# A helical minibinder against a Pseudomonas STAS-like protein

The surface covered by this binder, on a STAS-like domain-containing protein from Pseudomonas, consisted mostly of loops, with a helix at one side. It offered exposed nonpolar side chains interspersed with hydrogen-bonding groups.

Target sequence: MNAMTIYVAKDFTRMPCVRNREDGKNSGEEFRDEILLPALRTNDQVVVDLDGVLSLGSSFLEEAFGGLVRKGYFTAKELGAKLVLKFQLASYVEETWGYIKIARKES

Starting 89-residue minibinder: SSIIDIFIKMYKEVKKIADKDPEKASELIHILASMMMEYEAEGHGKEKDEEVEHLLDQLQKLLYKIYQKIEKKLKEKNANEDEDEEDDN

A model of the two together, with the target as the first chain:
Amino acid sequence: MNAMTIYVAKDFTRMPCVRNREDGKNSGEEFRDEILLPALRTNDQVVVDLDGVLSLGSSFLEEAFGGLVRKGYFTAKELGAKLVLKFQLASYVEETWGYIKIARKES
Amino acid sequence: SSIIDIFIKMYKEVKKIADKDPEKASELIHILASMMMEYEAEGHGKEKDEEVEHLLDQLQKLLYKIYQKIEKKLKEKNANEDEDEEDDN
Repeated sequence: MNAMTIYVAKDFTRMPCVRNREDGKNSGEEFRDEILLPALRTNDQVVVDLDGVLSLGSSFLEEAFGGLVRKGYFTAKELGAKLVLKFQLASYVEETWGYIKIARKES
Repeated sequence: SSIIDIFIKMYKEVKKIADKDPEKASELIHILASMMMEYEAEGHGKEKDEEVEHLLDQLQKLLYKIYQKIEKKLKEKNANEDEDEEDDN
């Protein structure tokens, strides 16, 4: 079993606030496609560590994490087995898992 | 609410000083962003005012945009200082 930790504040952005690439740099779409998805595909477990971010947008979280399910890359069950979310403010972790659980695959 | 008015006033101060003192503007962004994030975390699982949630979302996006501008300014300032350095050796 191999694991990887993604440190969002150090490795990506301190301001994860926007949804899509057309909304600005360091979007949830970019994070999902360029960093999170490759990590999930090559590791048994991925820890996403959000500590150190200055802000955390709901649209970013929904696109990056709910978007894994909506795009059909993973099921919520598979993410429950593979993904660990770390953040000092637990309510954001709960919100993110909420997006994963309510998401449905788009046809 | 009175706390949302405080956040708006702090954002306006960031905007006011961004060109003159981008380092201090960056420091104020850190403080404001932290306060907003803790405020929103305390509101999770509670009844929420839709108008307040919309204002907070708009303010977060404004803060994101001015943060990107200030970071770009600071990076350009550092690069120009490196290029303009004279070597007296």

The binder's second helix lay across target Leu54, Leu89 and Tyr92, while its third helix covered the target loop bearing Met15, Cys17 and Val18. All structures and effects on binding were computed from models of the interface, not measured. Each step mutated the working design, meaning the best binder so far.

## Step 1: p.Met37Asp + p.Gln60Phe + p.Lys61Val

When p.Met37Asp + p.Gln60Phe + p.Lys61Val was applied, binding was predicted to weaken sharply. Binder Met37 had nestled among target Leu54, Phe87, Leu89 and Tyr92, Gln60 had hydrogen-bonded to target Ser55, and Lys61 was peripheral. The variant could not be placed reliably, perhaps partly because burying a carboxylate among nonpolar groups is costly.

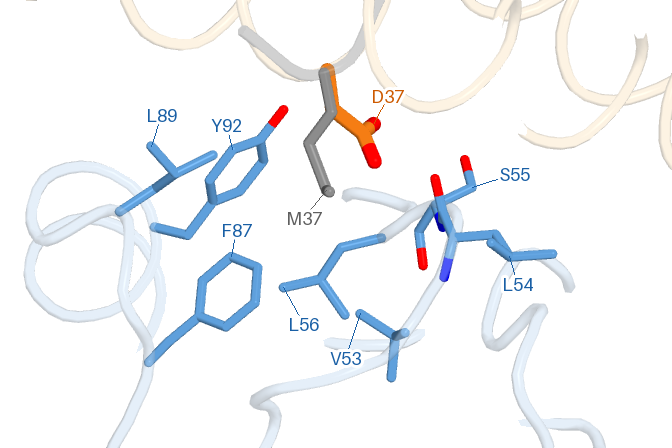
The p.Met37Asp mutation is overlaid on the earlier pose, old side chain gray and new orange, with target residues including Leu54 and Tyr92 in blue. These views use one predicted model apiece and draw its polar contacts as dashes; the description keeps to bonds found in a majority of the models.

## Step 2: p.Gln60Arg + p.Leu63Phe

With p.Gln60Arg + p.Leu63Phe, binding was expected to be severely compromised. Binder Arg60 only grazed target Ser55, losing glutamine's hydrogen bond, and Phe63 gave up leucine's contact with target Met15. A new hydrogen bond from binder Glu40 to target Tyr92 apparently could not compensate.

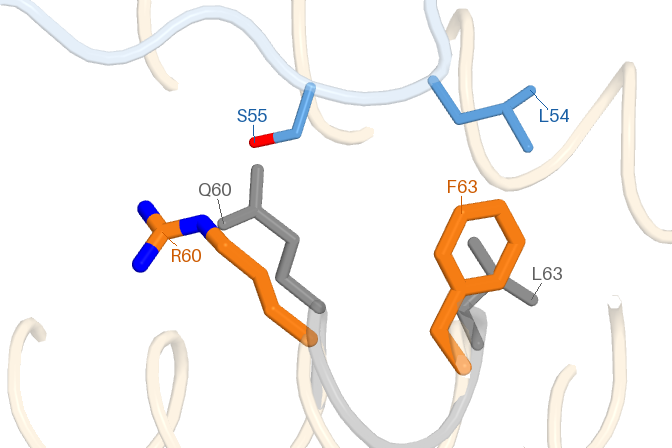
The p.Gln60Arg + p.Leu63Phe mutations appear near target Leu54 and Ser55, with the old binder overlaid on the new pose.

## Step 3: p.His30Phe + p.Gln60Gly

The p.His30Phe + p.Gln60Gly variant was modelled as much the weaker binder. Its Phe30 still rested on target Leu54 but lacked histidine's hydrogen bond to target Arg14, while Gly60 had no side chain to reach target Ser55. Either polar loss could have mattered.

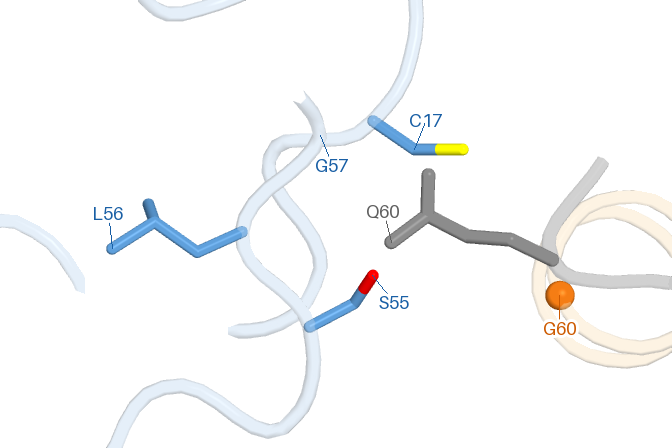
The p.Gln60Gly site is shown with target Cys17 and Ser55.

## Step 4: p.Ala33Thr + p.Tyr67Lys

The computed effect of p.Ala33Thr + p.Tyr67Lys was strongly detrimental. Binder Ala33 had sat against target Leu54, and Tyr67 had spanned target Met15 and Leu54. No dependable complex emerged, possibly because a charged chain replaced the ring covering those nonpolar residues.

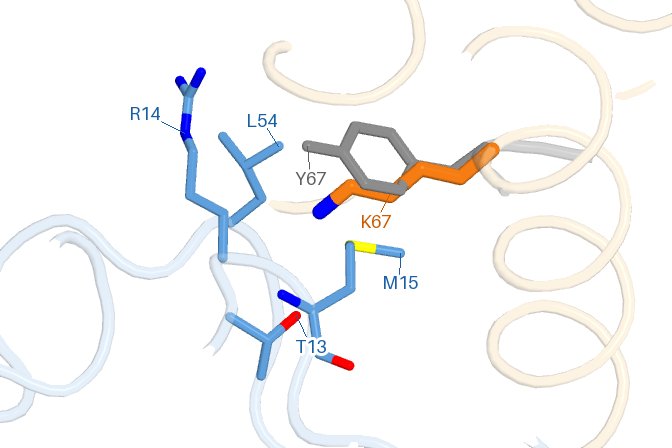
The p.Tyr67Lys mutation is overlaid on the earlier pose beside target Met15 and Leu54.

## Step 5: p.His44Met + p.Gln68Asn

Variant p.His44Met + p.Gln68Asn behaved as an improved binder in the predictions and became the working design. In the binder's loop, Met44 gave up histidine's hydrogen bonds to target Ser91 and Glu95 but lay against both residues and Tyr92. The backbone of binder Ala41 gained a hydrogen bond to target Ser91, while Asn68 lost only glancing contacts. A flexible side chain may have fitted the target helix better, although neither mutation was tested alone.

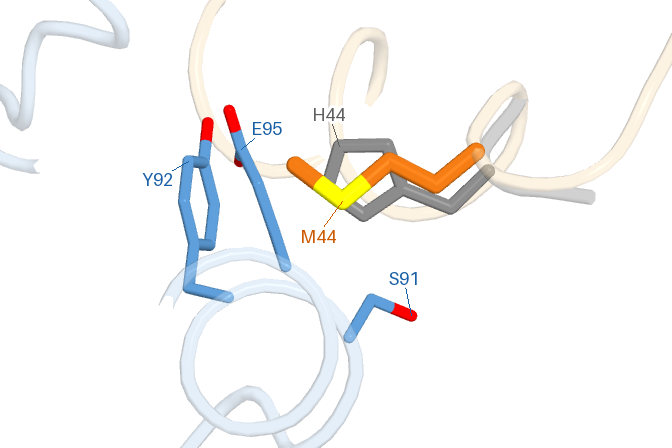
The p.His44Met site is shown with target Ser91, Tyr92 and Glu95.

## Step 6: p.Met37Leu + p.Gln60Tyr + p.Tyr64Gln

When p.Met37Leu + p.Gln60Tyr + p.Tyr64Gln was introduced, predicted binding fell steeply, and the binder's placement became uncertain. Leucine kept position 37 nonpolar. The other mutations removed the amide that bonded to target Ser55 and Leu56 and the ring covering target Met15, Cys17 and Val18, plausibly loosening the third helix's hold.

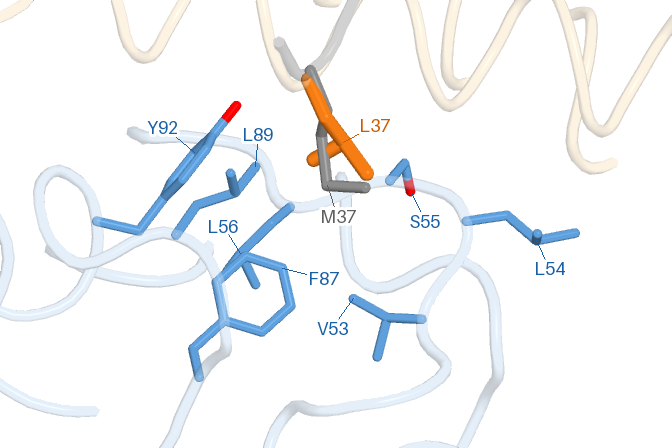
The p.Met37Leu site is shown with target Leu54, Phe87 and Tyr92.

## Step 7: p.His30Val + p.Ala33Val + p.Tyr64Trp

With p.His30Val + p.Ala33Val + p.Tyr64Trp, binding was expected to suffer badly. Binder Val33 retained contact with target Leu54, but Val30 could not hydrogen-bond to target Arg14. Despite its size, binder Trp64 engaged only target Met15, losing Cys17, Val18 and the hydrogen bond to the Lys25 backbone.

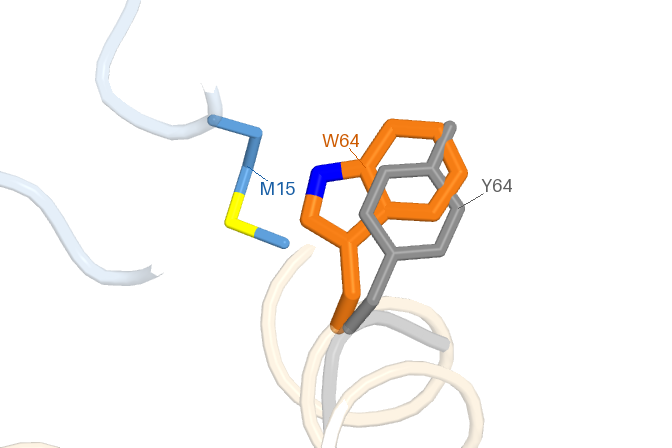
The p.Tyr64Trp mutation appears beside target Met15, with the old binder overlaid on the new pose.

## Step 8: p.Ser34Tyr + p.Ala41Thr + p.Met44Leu

The p.Ser34Tyr + p.Ala41Thr + p.Met44Leu variant was predicted to bind far more weakly and had no trustworthy pose. Binder Ser34 had skimmed target Leu54, Ala41 had fitted against target Leu89 and Tyr92, and Met44 had lined the target helix. Crowding at 34 or 41 was one possible cause.

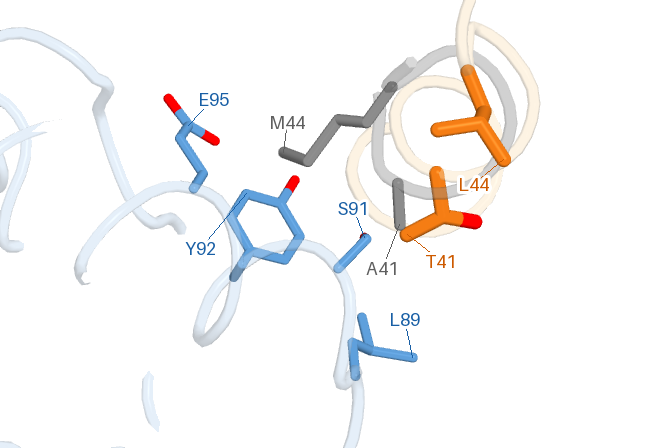
The p.Ala41Thr + p.Met44Leu sites are shown with target Leu89, Ser91, Tyr92 and Glu95.

## Step 9: p.Met37Leu + p.Glu86Asp

The modelled effect of p.Met37Leu + p.Glu86Asp was about neutral, and the pair was not kept. Binder Leu37 traded target Leu54 for Leu89 and preserved its backbone hydrogen bond to target Tyr92. With binder position 86 outside the interface, leucine seemed a fair substitute for methionine.

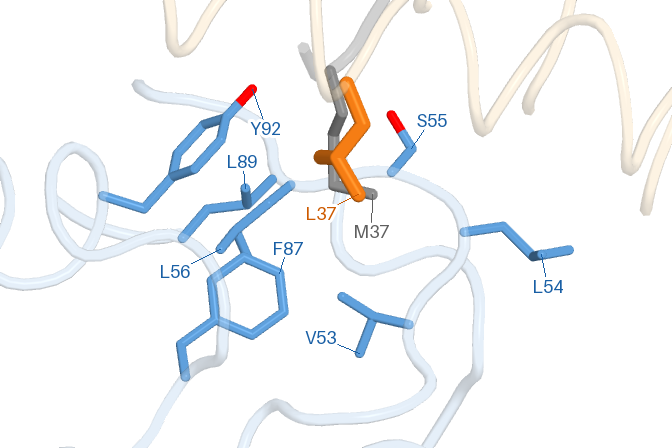
The p.Met37Leu site is shown with target Leu54, Leu89 and Tyr92.

## Step 10: p.His30Gln + p.Met37Leu + p.Leu63Pro

Variant p.His30Gln + p.Met37Leu + p.Leu63Pro behaved as a severely compromised binder in the predictions, without a settled placement. Proline replaced a leucine touching target Met15 and probably distorted the third helix. Binder His30's hydrogen bond to target Arg14 may also have been missed.

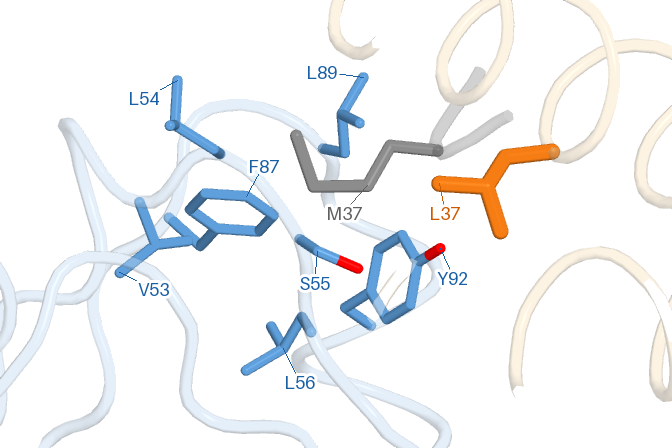
The p.Met37Leu mutation is overlaid on the earlier pose near target Phe87 and Tyr92.

## Step 11: p.Met37Leu + p.Glu47Gly + p.Glu50Pro

When p.Met37Leu + p.Glu47Gly + p.Glu50Pro was applied, predicted binding persisted essentially unchanged, so the working design stood. Binder Leu37 again settled against target Phe87, Leu89 and Tyr92. Binder positions 47 and 50 made no lasting target contact, which may explain their tolerance.

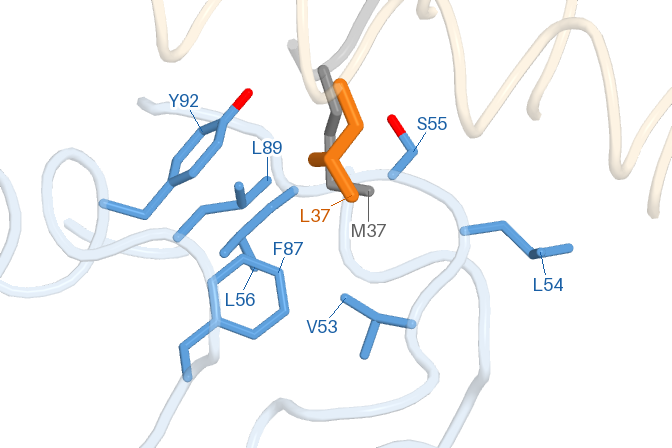
The p.Met37Leu site is shown with target Phe87, Leu89 and Tyr92.

## Step 12: p.Leu63Met + p.Tyr64Gln + p.Tyr67Ile

With p.Leu63Met + p.Tyr64Gln + p.Tyr67Ile, binding was expected to deteriorate greatly. Binder Ile67 kept tyrosine's partners, but Met63 left target Met15, and Gln64 lost target Val18 and the Lys25 backbone. Binder Met37, Ala41 and Gln60 also shed contacts, suggesting a disturbance across the interface.

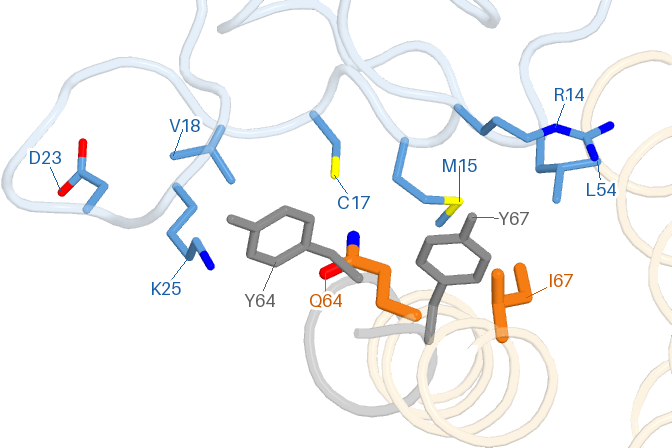
The p.Tyr64Gln + p.Tyr67Ile sites are shown with target Met15, Val18, Lys25 and Leu54.

## Step 13: p.Ala41Pro + p.Leu63Tyr + p.Tyr67Trp

The p.Ala41Pro + p.Leu63Tyr + p.Tyr67Trp variant was computed to be far weaker, with no convincing bound arrangement. Proline may have bent the binder's backbone where it bonded to target Ser91, and the larger rings may have crowded target Met15.

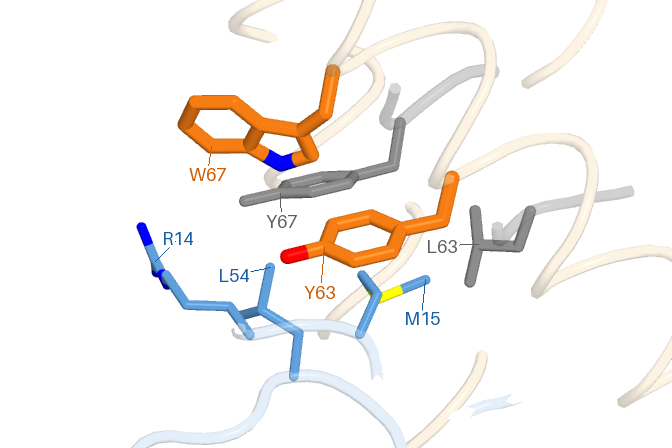
The p.Leu63Tyr + p.Tyr67Trp mutations are overlaid on the earlier pose beside target Met15 and Leu54.

## Step 14: p.Met37Ser + p.Gln60Lys + p.Tyr64Phe

The predicted effect of p.Met37Ser + p.Gln60Lys + p.Tyr64Phe was highly unfavorable. Binder Ser37 kept its backbone hydrogen bond to target Tyr92 but none of methionine's packing. Binder Lys60 lost target Cys17 and Ser55, and Phe64, lacking a hydroxyl, no longer bonded to the backbone of target Lys25.

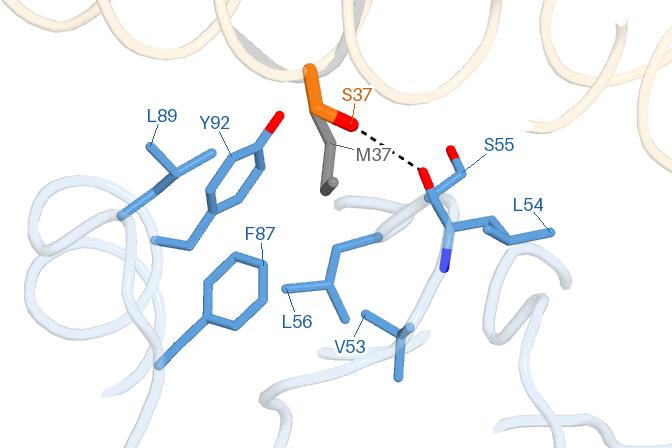
The p.Met37Ser site is shown with target Leu54, Phe87 and Tyr92.

## Step 15: p.Ile29Phe + p.Ser34Ile + p.Met37Leu

Variant p.Ile29Phe + p.Ser34Ile + p.Met37Leu behaved as a stronger binder in the models and became the working design. Binder Phe29 reached target Met15 and Leu54, which isoleucine had not, and Ile34 pressed against target Leu54 where serine had only brushed it. Binder Glu38 picked up target Leu89, although Leu63 left target Met15. Since Leu37 had appeared neutral earlier, the added nonpolar coverage from 29 and 34 was the likelier explanation.

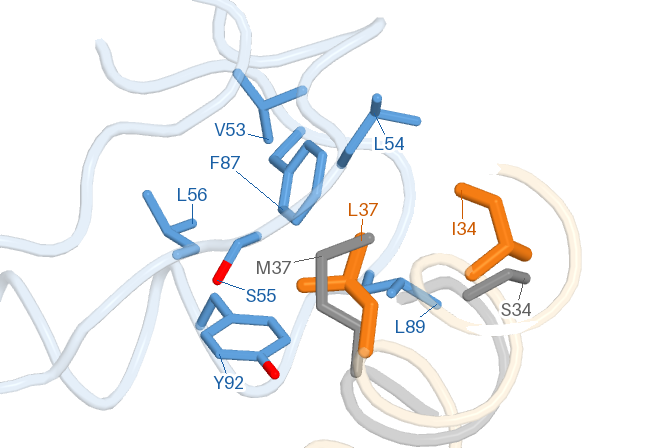
The p.Ser34Ile + p.Met37Leu sites are shown with target Leu54, Leu89 and Tyr92.

## Step 16: p.Phe29Tyr + p.Leu37Ile + p.Glu40Ala

When p.Phe29Tyr + p.Leu37Ile + p.Glu40Ala was applied, predicted binding dropped sharply, leaving no reliable pose. Binder Glu40 had scarcely met target Tyr92. A hydroxyl near target Met15 and Leu54, or a beta-branched side chain against target Tyr92, might have fitted poorly, but the contacts could not settle this.

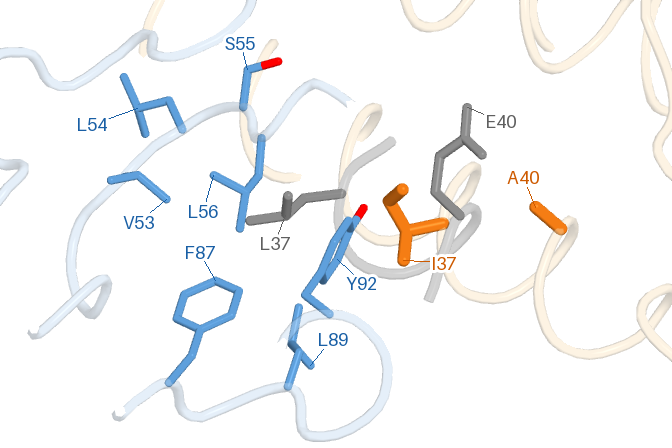
The p.Leu37Ile + p.Glu40Ala mutations are overlaid on the earlier pose near target Leu89 and Tyr92.

## Step 17: p.Val14Ile + p.His30Asp + p.Lys72Arg

With p.Val14Ile + p.His30Asp + p.Lys72Arg, binding was expected to stay about the same, and the mutations were not kept. Binder Asp30 replaced histidine's hydrogen bond to target Arg14 with a salt bridge and still touched target Leu54, apparently an even exchange. Binder positions 14 and 72 stayed off the interface.

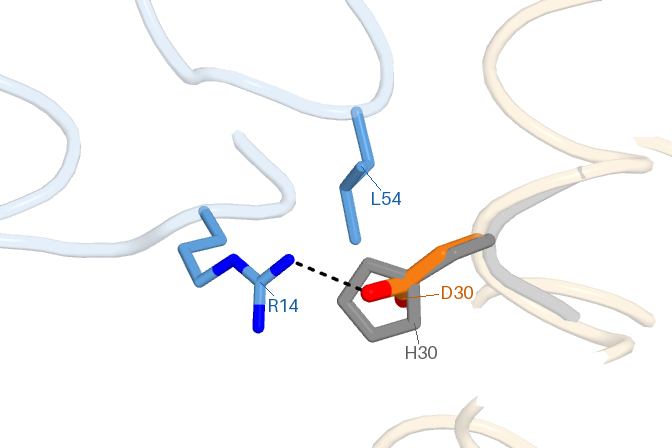
The p.His30Asp site is shown with target Arg14 and Leu54.

## What this target wants from a binder

The best design carried p.Ile29Phe + p.Ser34Ile + p.Met37Leu + p.His44Met + p.Gln68Asn, from steps 5 and 15. It was predicted to bind better than the start, through a confidently modelled interface.

Final sequence: SSIIDIFIKMYKEVKKIADKDPEKASELFHILAIMMLEYEAEGMGKEKDEEVEHLLDQLQKLLYKIYNKIEKKLKEKNANEDEDEEDDN

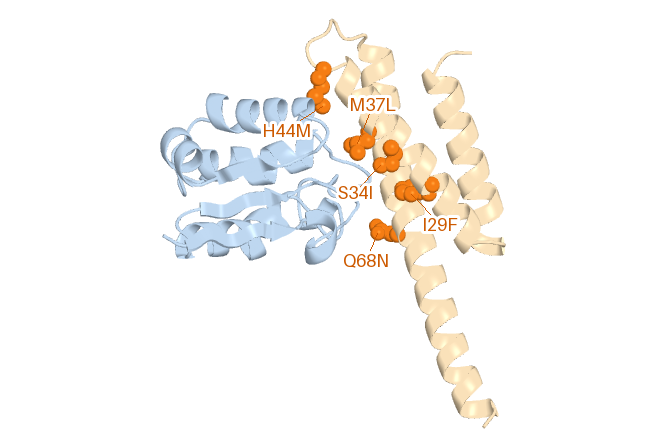
The final complex shows the target in pale blue and the binder in pale orange, with side chains changed from the start as orange spheres.

The predictions favored broad nonpolar coverage of target Met15 and Leu54, supplied by binder Phe29, Ala33, Ile34 and Tyr67. Around target Tyr92, they favored leucine or methionine at binder position 37, a small alanine at 41 and methionine at 44. They also favored specific polar partners: binder His30 or Asp30 for target Arg14, binder Gln60 for target Ser55, and binder Tyr64 for the target's Lys25 backbone, its ring covering Met15, Cys17 and Val18.

The predictions disfavored variants with polar or beta-branched residues at binder position 37, nonpolar residues at 30, proline within the contacting stretches of helix, or replacements for Gln60, Leu63, Tyr64 or Tyr67. Those mutations always came in combinations, so each individual warning remains an inference.